Designing a Minibinder Against a RelE/ParE Family Toxin, Mutation by Mutation

The target is a RelE/ParE family toxin from Planctomycetia, part of a type II toxin-antitoxin system, in which a partner antitoxin normally holds the toxin in check. The binder is a small helical protein of 81 residues. Every structure here, and every gain, loss or tie, is a computational estimate, not a measurement.

Target sequence: MAHTVIVFPQARADVRRNAEWLRRHFSARSADRWNDGIIAAIQTLANSPERCPQADEADDLGIDLRVLLSGRRPQVFRILFTFDAITVNVHRVRHAAQDRLTEDDI
Starting binder sequence: SLAEEIFERLEKSEEGSEVIRKIKEAGTKEEAWAQQDKLLDLVEENLPPSLSEEEKYVQLFHFQIAAEDMWEEGLAERAAQ

Modelled complex:
Amino acid sequence: MAHTVIVFPQARADVRRNAEWLRRHFSARSADRWNDGIIAAIQTLANSPERCPQADEADDLGIDLRVLLSGRRPQVFRILFTFDAITVNVHRVRHAAQDRLTEDDI
Amino acid sequence: SLAEEIFERLEKSEEGSEVIRKIKEAGTKEEAWAQQDKLLDLVEENLPPSLSEEEKYVQLFHFQIAAEDMWEEGLAERAAQ
């Protein structure tokens, strides 16, 4: 049973911001590769989203917030989402080390 | 640049040159990825300790891209033969 995957505006902005950072610092090719990979990872949530573990933030937020890790060292991203029986809602796409690095501060 | 300096140092070392060769010659993506991880370990060992976490991240990403390029070039060279 496939869920409908909805990407919230803030998550879309997260993805756009990182792709722009990659384009500025490296290349359009690097940015496009990353963007395609993150979109493909998000699309996998249509199937069996419940298998993803809860995010560390879930207890503090009081919601069943799940995390899917995407990418390889050093570009590992956390795709943060919630879901119900028919829908997956992607809230944010954050670098795994976001507390130490902010893409916007570069 | 710092990346060029580190790459030259690694190319001249026994361990670094072997890892680079293995990336270029890898027959599968999984084999290339294992050597890429080793390359990143070596790069981290050669980063100036004064670099910020952001600077280290940028340097590691440069080498991740370089490793992918080396593997793709190696595949292309073998296909052309």

The site on the target has two parts. One is a helical surface with greasy residues (Trp21, Leu22, Phe26) beside Ser30 and two positive ones, Arg29 and Arg33. The other is a loop, Arg72, Arg73, Pro74 and Gln75, with His95 on a nearby strand.

Two binder helices cover it. On helix 3, Trp33 and Leu40 rest against the target's Arg72 and Arg73, while Asp37 pairs with Arg72, and Asp41 and Glu44 with Arg73. On helix 4, Tyr57, Val58, Leu60, Phe61, His62, Gln64 and Ile65 cover the greasy patch and Pro74, and Asp69 and Glu72 form salt bridges with the target's helix arginines.

Each variant is compared with the baseline, the best predicted design at that point. Its mutations are carried forward only if it is predicted to do better.

1. Do leucine 40 to phenylalanine, glutamate 44 to arginine and leucine 60 to lysine, made together, help or hurt? Prediction: they hurt, and the baseline stays. In the baseline, Leu40 lies on target Arg73, Glu44 forms a salt bridge with that same arginine, and Leu60 covers target Pro74. The model finds no placement it trusts for the variant, so its new contacts can't be read. A likely factor is charge: two new positive side chains face a target surface already rich in arginine.

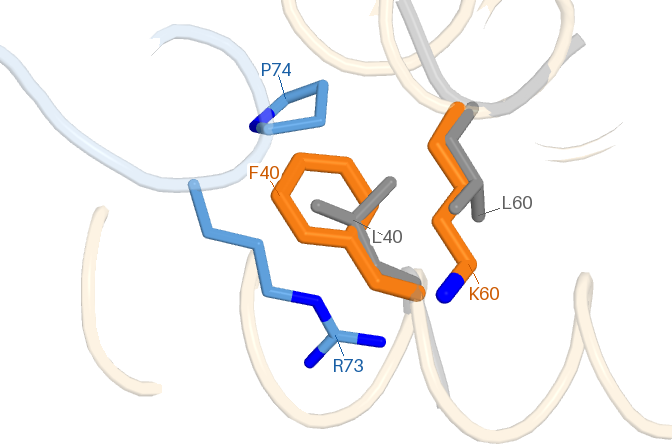
Leucine 40 to phenylalanine and leucine 60 to lysine, laid onto the earlier design's pose, with the old side chains gray, the new ones orange and target Arg73 and Pro74 blue. Only one of the repeated predictions is pictured each time, with dashes for its possible hydrogen bonds; only those that persist from model to model count as bonds in the text.

2. Would aspartate 37 to glutamate, leucine 40 to asparagine and glutamate 54 to histidine make this a weaker binder of the target? Prediction: yes, weaker, so the baseline stays. Asp37 pairs with target Arg72 and Leu40 packs against target Arg73, while Glu54 has no steady contact to lose. Once more the variant's pose is too uncertain to read. Glutamate keeps the negative charge at 37, so the loss may owe more to asparagine, which is less greasy than leucine, but the three mutations are not separated.

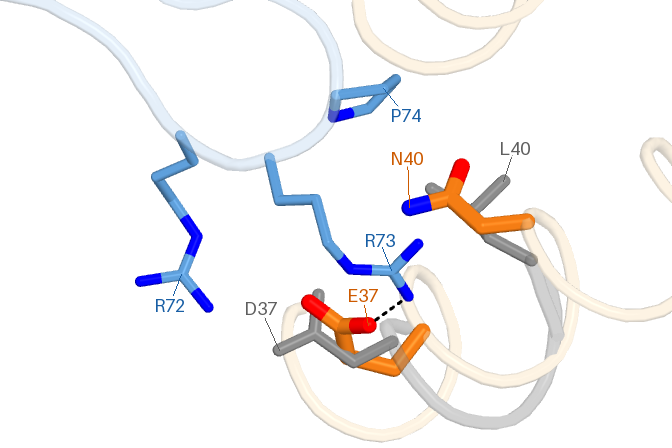
Aspartate 37 to glutamate and leucine 40 to asparagine, near target Arg72, Arg73 and Pro74.

3. Could glutamate 44 to tyrosine, together with glutamate 53 to lysine, weaken the interaction with the target? Prediction: yes, it likely does, and neither mutation is kept. Glu44 holds a salt bridge with target Arg73; Glu53, on helix 4, has no steady contact. Tyrosine is neutral and can't replace that charge pairing, which may contribute. With no dependable pose for the variant, the blame can't be divided.

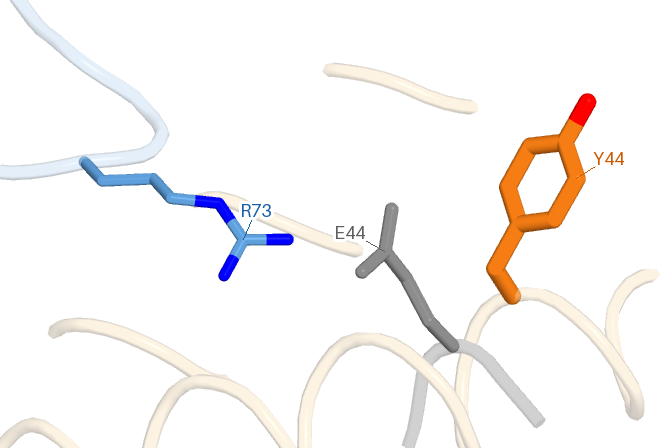
Glutamate 44 to tyrosine, beside target Arg73.

4. Do tryptophan 33 to phenylalanine, aspartate 37 to leucine and aspartate 41 to tyrosine help or hurt? Prediction: they hurt, and the baseline is unchanged. All three sit on helix 3, facing the arginine loop. Trp33 rests on target Arg72, Asp37 pairs with Arg72, and Asp41 pairs with Arg73. The model can't settle on a pose afterward. The plainest inference is that removing two negative charges opposite two arginines costs attraction.

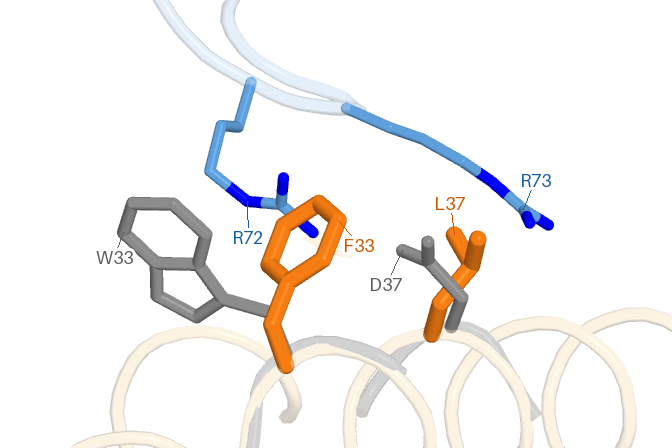
Tryptophan 33 to phenylalanine and aspartate 37 to leucine, laid onto the earlier design's pose, near target Arg72 and Arg73.

5. Would phenylalanine 61 to serine and glutamine 64 to isoleucine make a weaker binder? Prediction: yes, a weaker one, and both are dropped. Phe61 is a central greasy contact, touching target Leu22, Phe26, Pro74 and Gln75; Gln64 leans on Pro74. The variant gives no trustworthy pose. Serine is small and polar, so it probably can't fill the space Phe61 occupied, though isoleucine 64 may share in the loss.

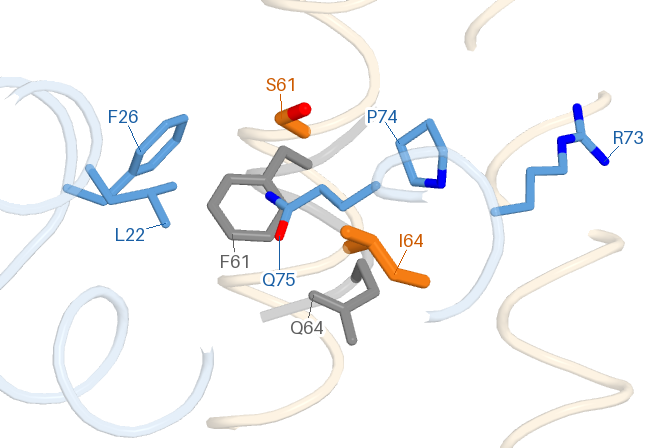
Phenylalanine 61 to serine and glutamine 64 to isoleucine, near target Leu22, Phe26, Arg73, Pro74 and Gln75.

6. Could valine 43 to alanine and glutamine 64 to arginine weaken the interaction? Prediction: unlikely; together they should strengthen it, and both join the baseline. Residue 43 has no steady target contact before or after. At 64, the packing on target Pro74 gives way to a hydrogen bond from Arg64's side chain to the backbone of target Arg73. Asp69 also gains a salt bridge with target Arg33. Arg64 does sit near target Arg72, a like charge, so the new hydrogen bond may be what makes up for it.

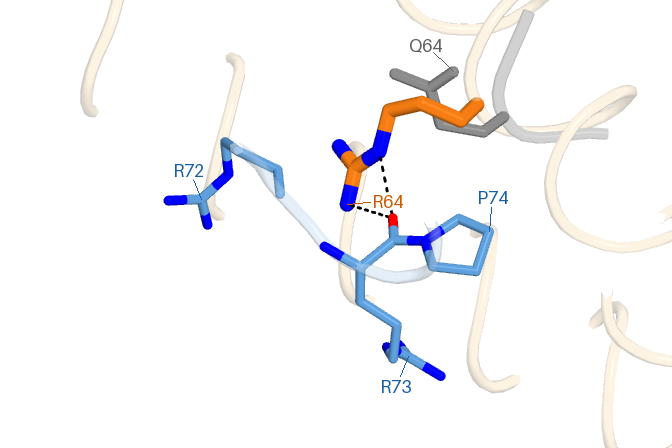
Glutamine 64 to arginine, near target Arg72, Arg73 and Pro74.

7. Do tyrosine 57 to glutamine and arginine 64 to tyrosine help or hurt? Prediction: they hurt, and the baseline keeps Tyr57 and Arg64. Tyr57 packs against target Trp21, Pro74, Gln75 and His95 and hydrogen-bonds to the last two, while Arg64 holds the backbone of target Arg73. No confident arrangement emerges for the variant. Glutamine is polar but has no aromatic ring, which may matter at 57; the change at 64 could matter as well.

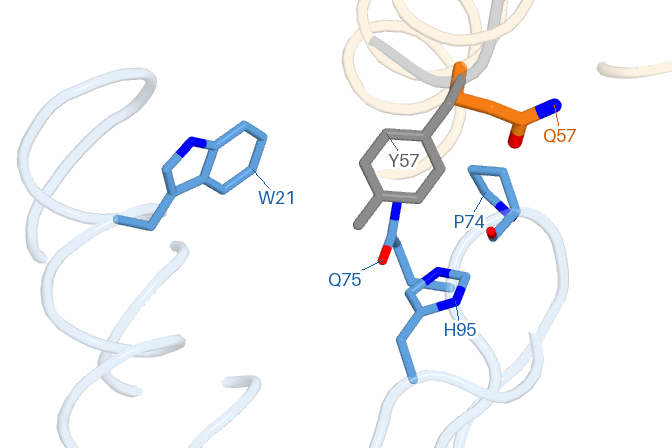
Tyrosine 57 to glutamine, near target Trp21, Pro74, Gln75 and His95.

8. Would isoleucine 65 to phenylalanine and leucine 75 to glutamine make this a weaker binder? Prediction: not weaker; much stronger, in fact, and both are carried forward. Ile65 touches only target Phe26, whereas Phe65 reaches Leu22, Phe26 and Ser30. Residue 75 has no steady contact either way. Nearby, Phe61 gains target Trp21, and Asp69 now packs on Arg29 too, though Tyr57 gives up Trp21, its packing on His95 and its hydrogen bond to Gln75. The larger aromatic ring probably covers more of the greasy patch.

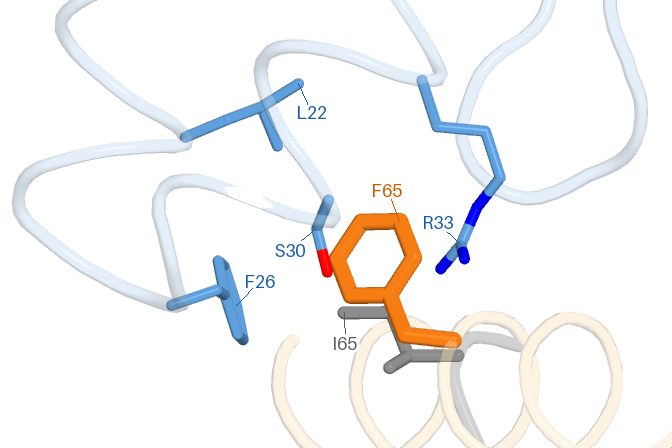
Isoleucine 65 to phenylalanine, near target Leu22, Phe26, Ser30 and Arg33.

9. Could valine 58 to isoleucine and leucine 60 to asparagine weaken the interaction? Prediction: unlikely; the pair should strengthen it, and both enter the baseline. Val58 packs on target Phe26, and the slightly larger Ile58 reaches Trp21 as well. Asn60 still rests on Pro74, as Leu60 did. Asp37 also gains a hydrogen bond from its backbone to target Arg73. The extra greasy contact at 58 is a reasonable explanation, but asparagine's share is unknown.

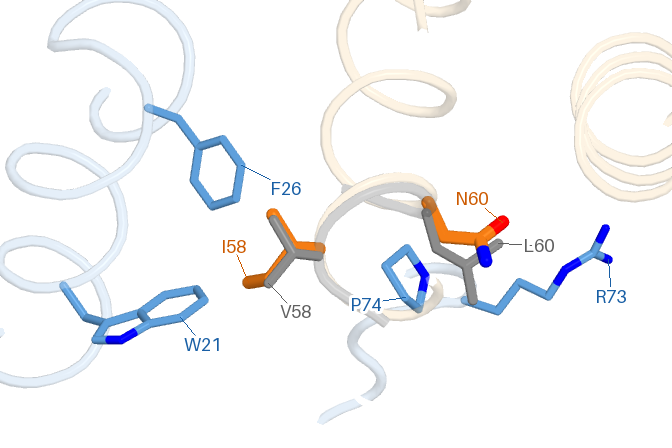
Valine 58 to isoleucine and leucine 60 to asparagine, near target Trp21, Phe26, Arg73 and Pro74.

10. Do tryptophan 33 to glutamate, asparagine 60 to leucine and phenylalanine 61 to isoleucine help or hurt? Prediction: they help, and all three are kept, which returns leucine to 60. Glu33 still packs on target Arg72 and adds a salt bridge with it. Leu60 stays on Pro74. Ile61 keeps Trp21, Phe26, Pro74 and Gln75 but lets go of Leu22. Tyr57 regains its hydrogen bond to Gln75, while Asp37 loses its backbone one to Arg73. A negative charge beside an arginine is the likeliest benefit, though the mutations aren't separated.

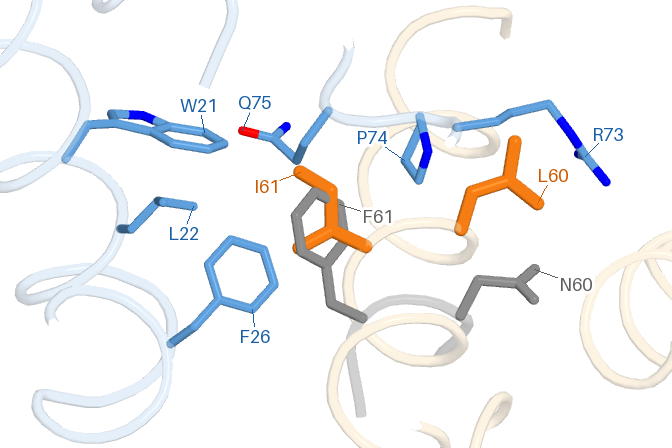
Phenylalanine 61 to isoleucine and asparagine 60 to leucine, near target Trp21, Leu22, Phe26, Arg73, Pro74 and Gln75.

11. Would tyrosine 57 to phenylalanine and leucine 60 to phenylalanine make a weaker binder? Prediction: yes, far weaker, so the baseline stays. Phe57 still packs on target Pro74 and His95, but the hydrogen bonds to Gln75 and His95 vanish with the hydroxyl group. Phe60 still touches Pro74. Elsewhere, Asp69 no longer packs on target Arg29. The lost hydrogen bonds probably contribute, yet the change at 60 could too.

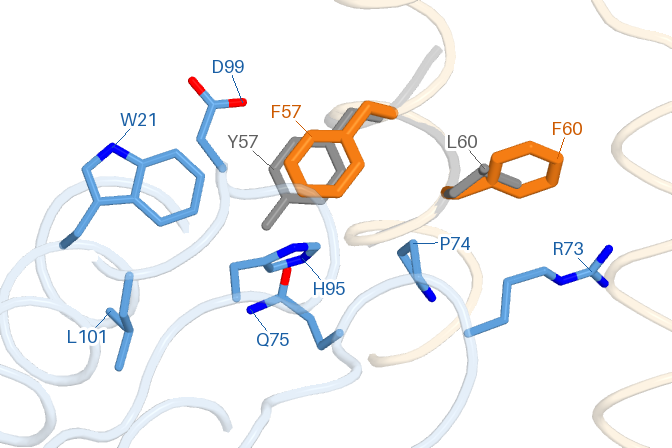
Tyrosine 57 to phenylalanine and leucine 60 to phenylalanine, near target Trp21, Arg73, Pro74, Gln75, His95, Asp99 and Leu101.

12. Could glutamate 33 to lysine and leucine 60 to methionine weaken the interaction? Prediction: yes, by a wide margin, and neither is kept. Lys33 still packs on target Arg72 and gains a hydrogen bond to it from its own backbone, but the salt bridge is gone. Gln36 picks up a hydrogen bond to Arg72, and Met60 stays on Pro74. The gains don't rescue the variant, perhaps because lysine sets a positive charge against a positive arginine.

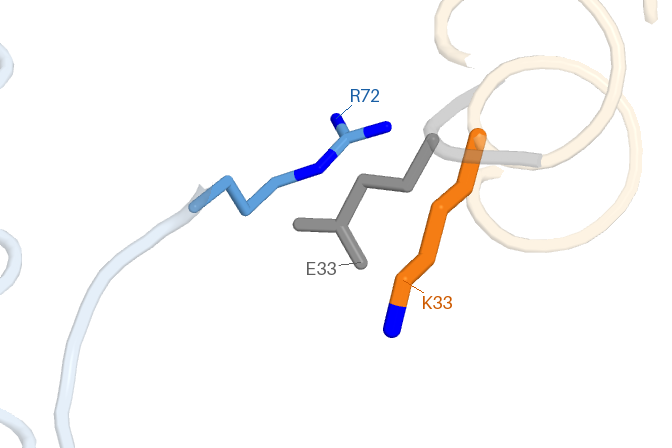
Glutamate 33 to lysine, beside target Arg72.

13. Do glutamate 33 to leucine and glutamate 44 to lysine help or hurt? Prediction: neither; the variant comes out about equal, and the baseline stays. Leu33 keeps its packing on target Arg72 without the salt bridge, and Lys44 loses the salt bridge with Arg73, ending with no steady contact. Asp37 regains its backbone hydrogen bond to Arg73, which may offset part of the cost. So neither salt bridge looks indispensable here.

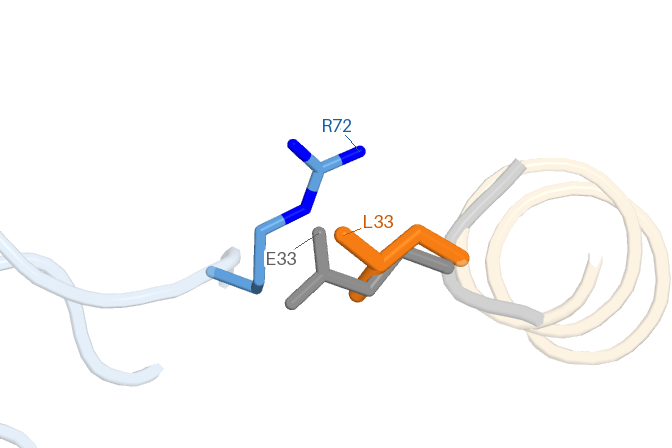
Glutamate 33 to leucine, beside target Arg72.

14. Would isoleucine 61 to valine and glutamate 72 to aspartate make this a weaker binder? Prediction: yes, weaker, and both are set aside. Val61 keeps target Phe26, Pro74 and Gln75 but loses Trp21. Asp72 keeps its salt bridges with Arg29 and Arg33 but no longer packs on Arg33. Both new side chains are one carbon shorter, so reduced coverage is a fair inference. Ile58 also loses Phe26, and Asp69 its packing on Arg29.

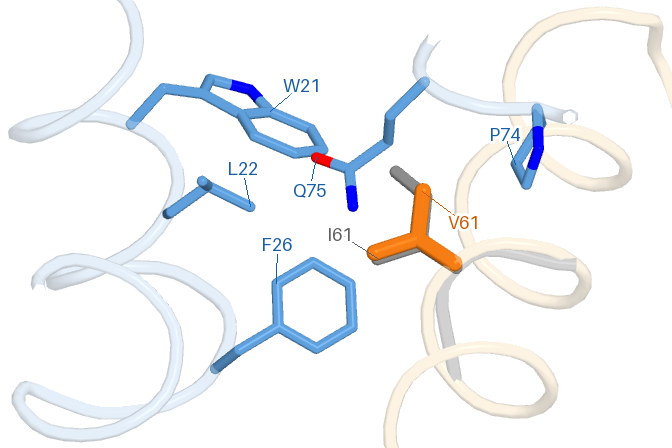
Isoleucine 61 to valine, near target Trp21, Leu22, Phe26, Pro74 and Gln75.

15. Could glutamate 44 to arginine and tyrosine 57 to arginine weaken the interaction? Prediction: yes, and severely, so the baseline stays. Arg44 loses the salt bridge with target Arg73. Arg57, surprisingly, shows the same contacts as Tyr57: packing on Pro74 and His95, with hydrogen bonds to Gln75 and His95. Contacts at 57 therefore don't explain the drop. Two added positive charges near an arginine-rich surface may.

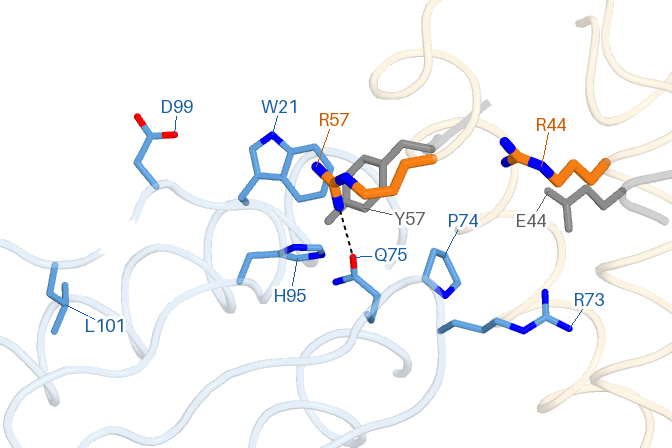
Tyrosine 57 to arginine and glutamate 44 to arginine, near target Trp21, Arg73, Pro74, Gln75, His95, Asp99 and Leu101.

16. Do isoleucine 58 to proline and isoleucine 61 to glycine help or hurt? Prediction: they hurt badly, and the baseline stands. Ile58 packs on target Trp21 and Phe26; Pro58 keeps only a faint touch on Phe26. Ile61 covers Trp21, Phe26, Pro74 and Gln75; Gly61 loses Trp21 and grazes the rest. Glycine has no side chain to pack, and proline tends to disrupt helices, so both probably contribute.

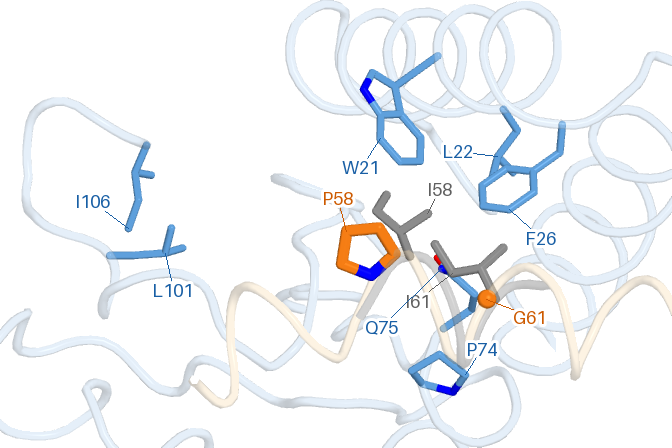
Isoleucine 61 to glycine and isoleucine 58 to proline, near target Trp21, Leu22, Phe26, Pro74, Gln75, Leu101 and Ile106.

The best predicted design is therefore the baseline that emerged from variant 10. It is modelled as a far stronger binder than the starting one, with a confident interface.

Final binder sequence: SLAEEIFERLEKSEEGSEVIRKIKEAGTKEEAEAQQDKLLDLAEENLPPSLSEEEKYIQLIHFRFAAEDMWEEGQAERAAQ

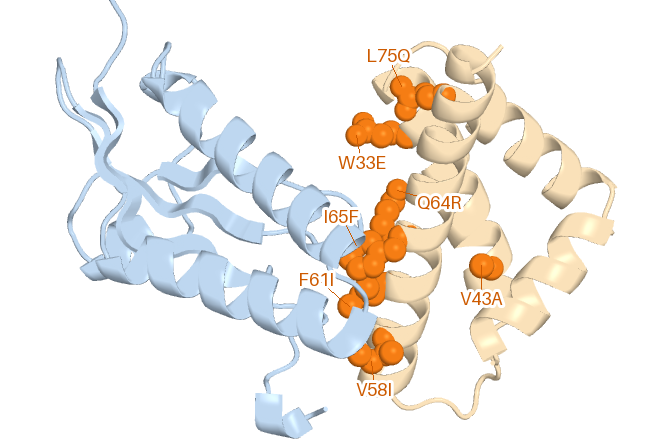
The whole final complex, with the target pale blue, the binder pale orange and the side chains that differ from the start shown as orange spheres.

What does this target want from a binder? The predictions favor a greasy core on helix 4. Position 58 suits isoleucine, and 61 wants a sizeable greasy side chain: phenylalanine and isoleucine both serve, while variants with valine, serine or glycine fall behind. Position 65 appears to favor phenylalanine, which spreads over target Leu22, Phe26 and Ser30.

Tyrosine looks best at 57, where it offers both an aromatic ring and a hydrogen-bonding group; variants with glutamine, phenylalanine or arginine all do worse, always alongside a second mutation. Arginine at 64 is favored for its hold on the backbone of target Arg73. Position 60 is less clear: leucine and asparagine both appear in improved designs, while lysine, phenylalanine and methionine appear only in weaker ones.

Around the target's arginines, negative side chains are the sensible default: Asp37 and Asp41 at the loop, Asp69 and Glu72 at the helix. Glutamate works at 33, but leucine there, paired with lysine at 44, comes out even, so those two charges seem helpful rather than essential.

What to avoid, on these predictions, is added positive charge facing the arginines unless it earns a clear hydrogen bond, as Arg64 does, along with small or helix-breaking residues in the greasy core. Since most mutations were tried in company, these are leanings to test, not settled rules.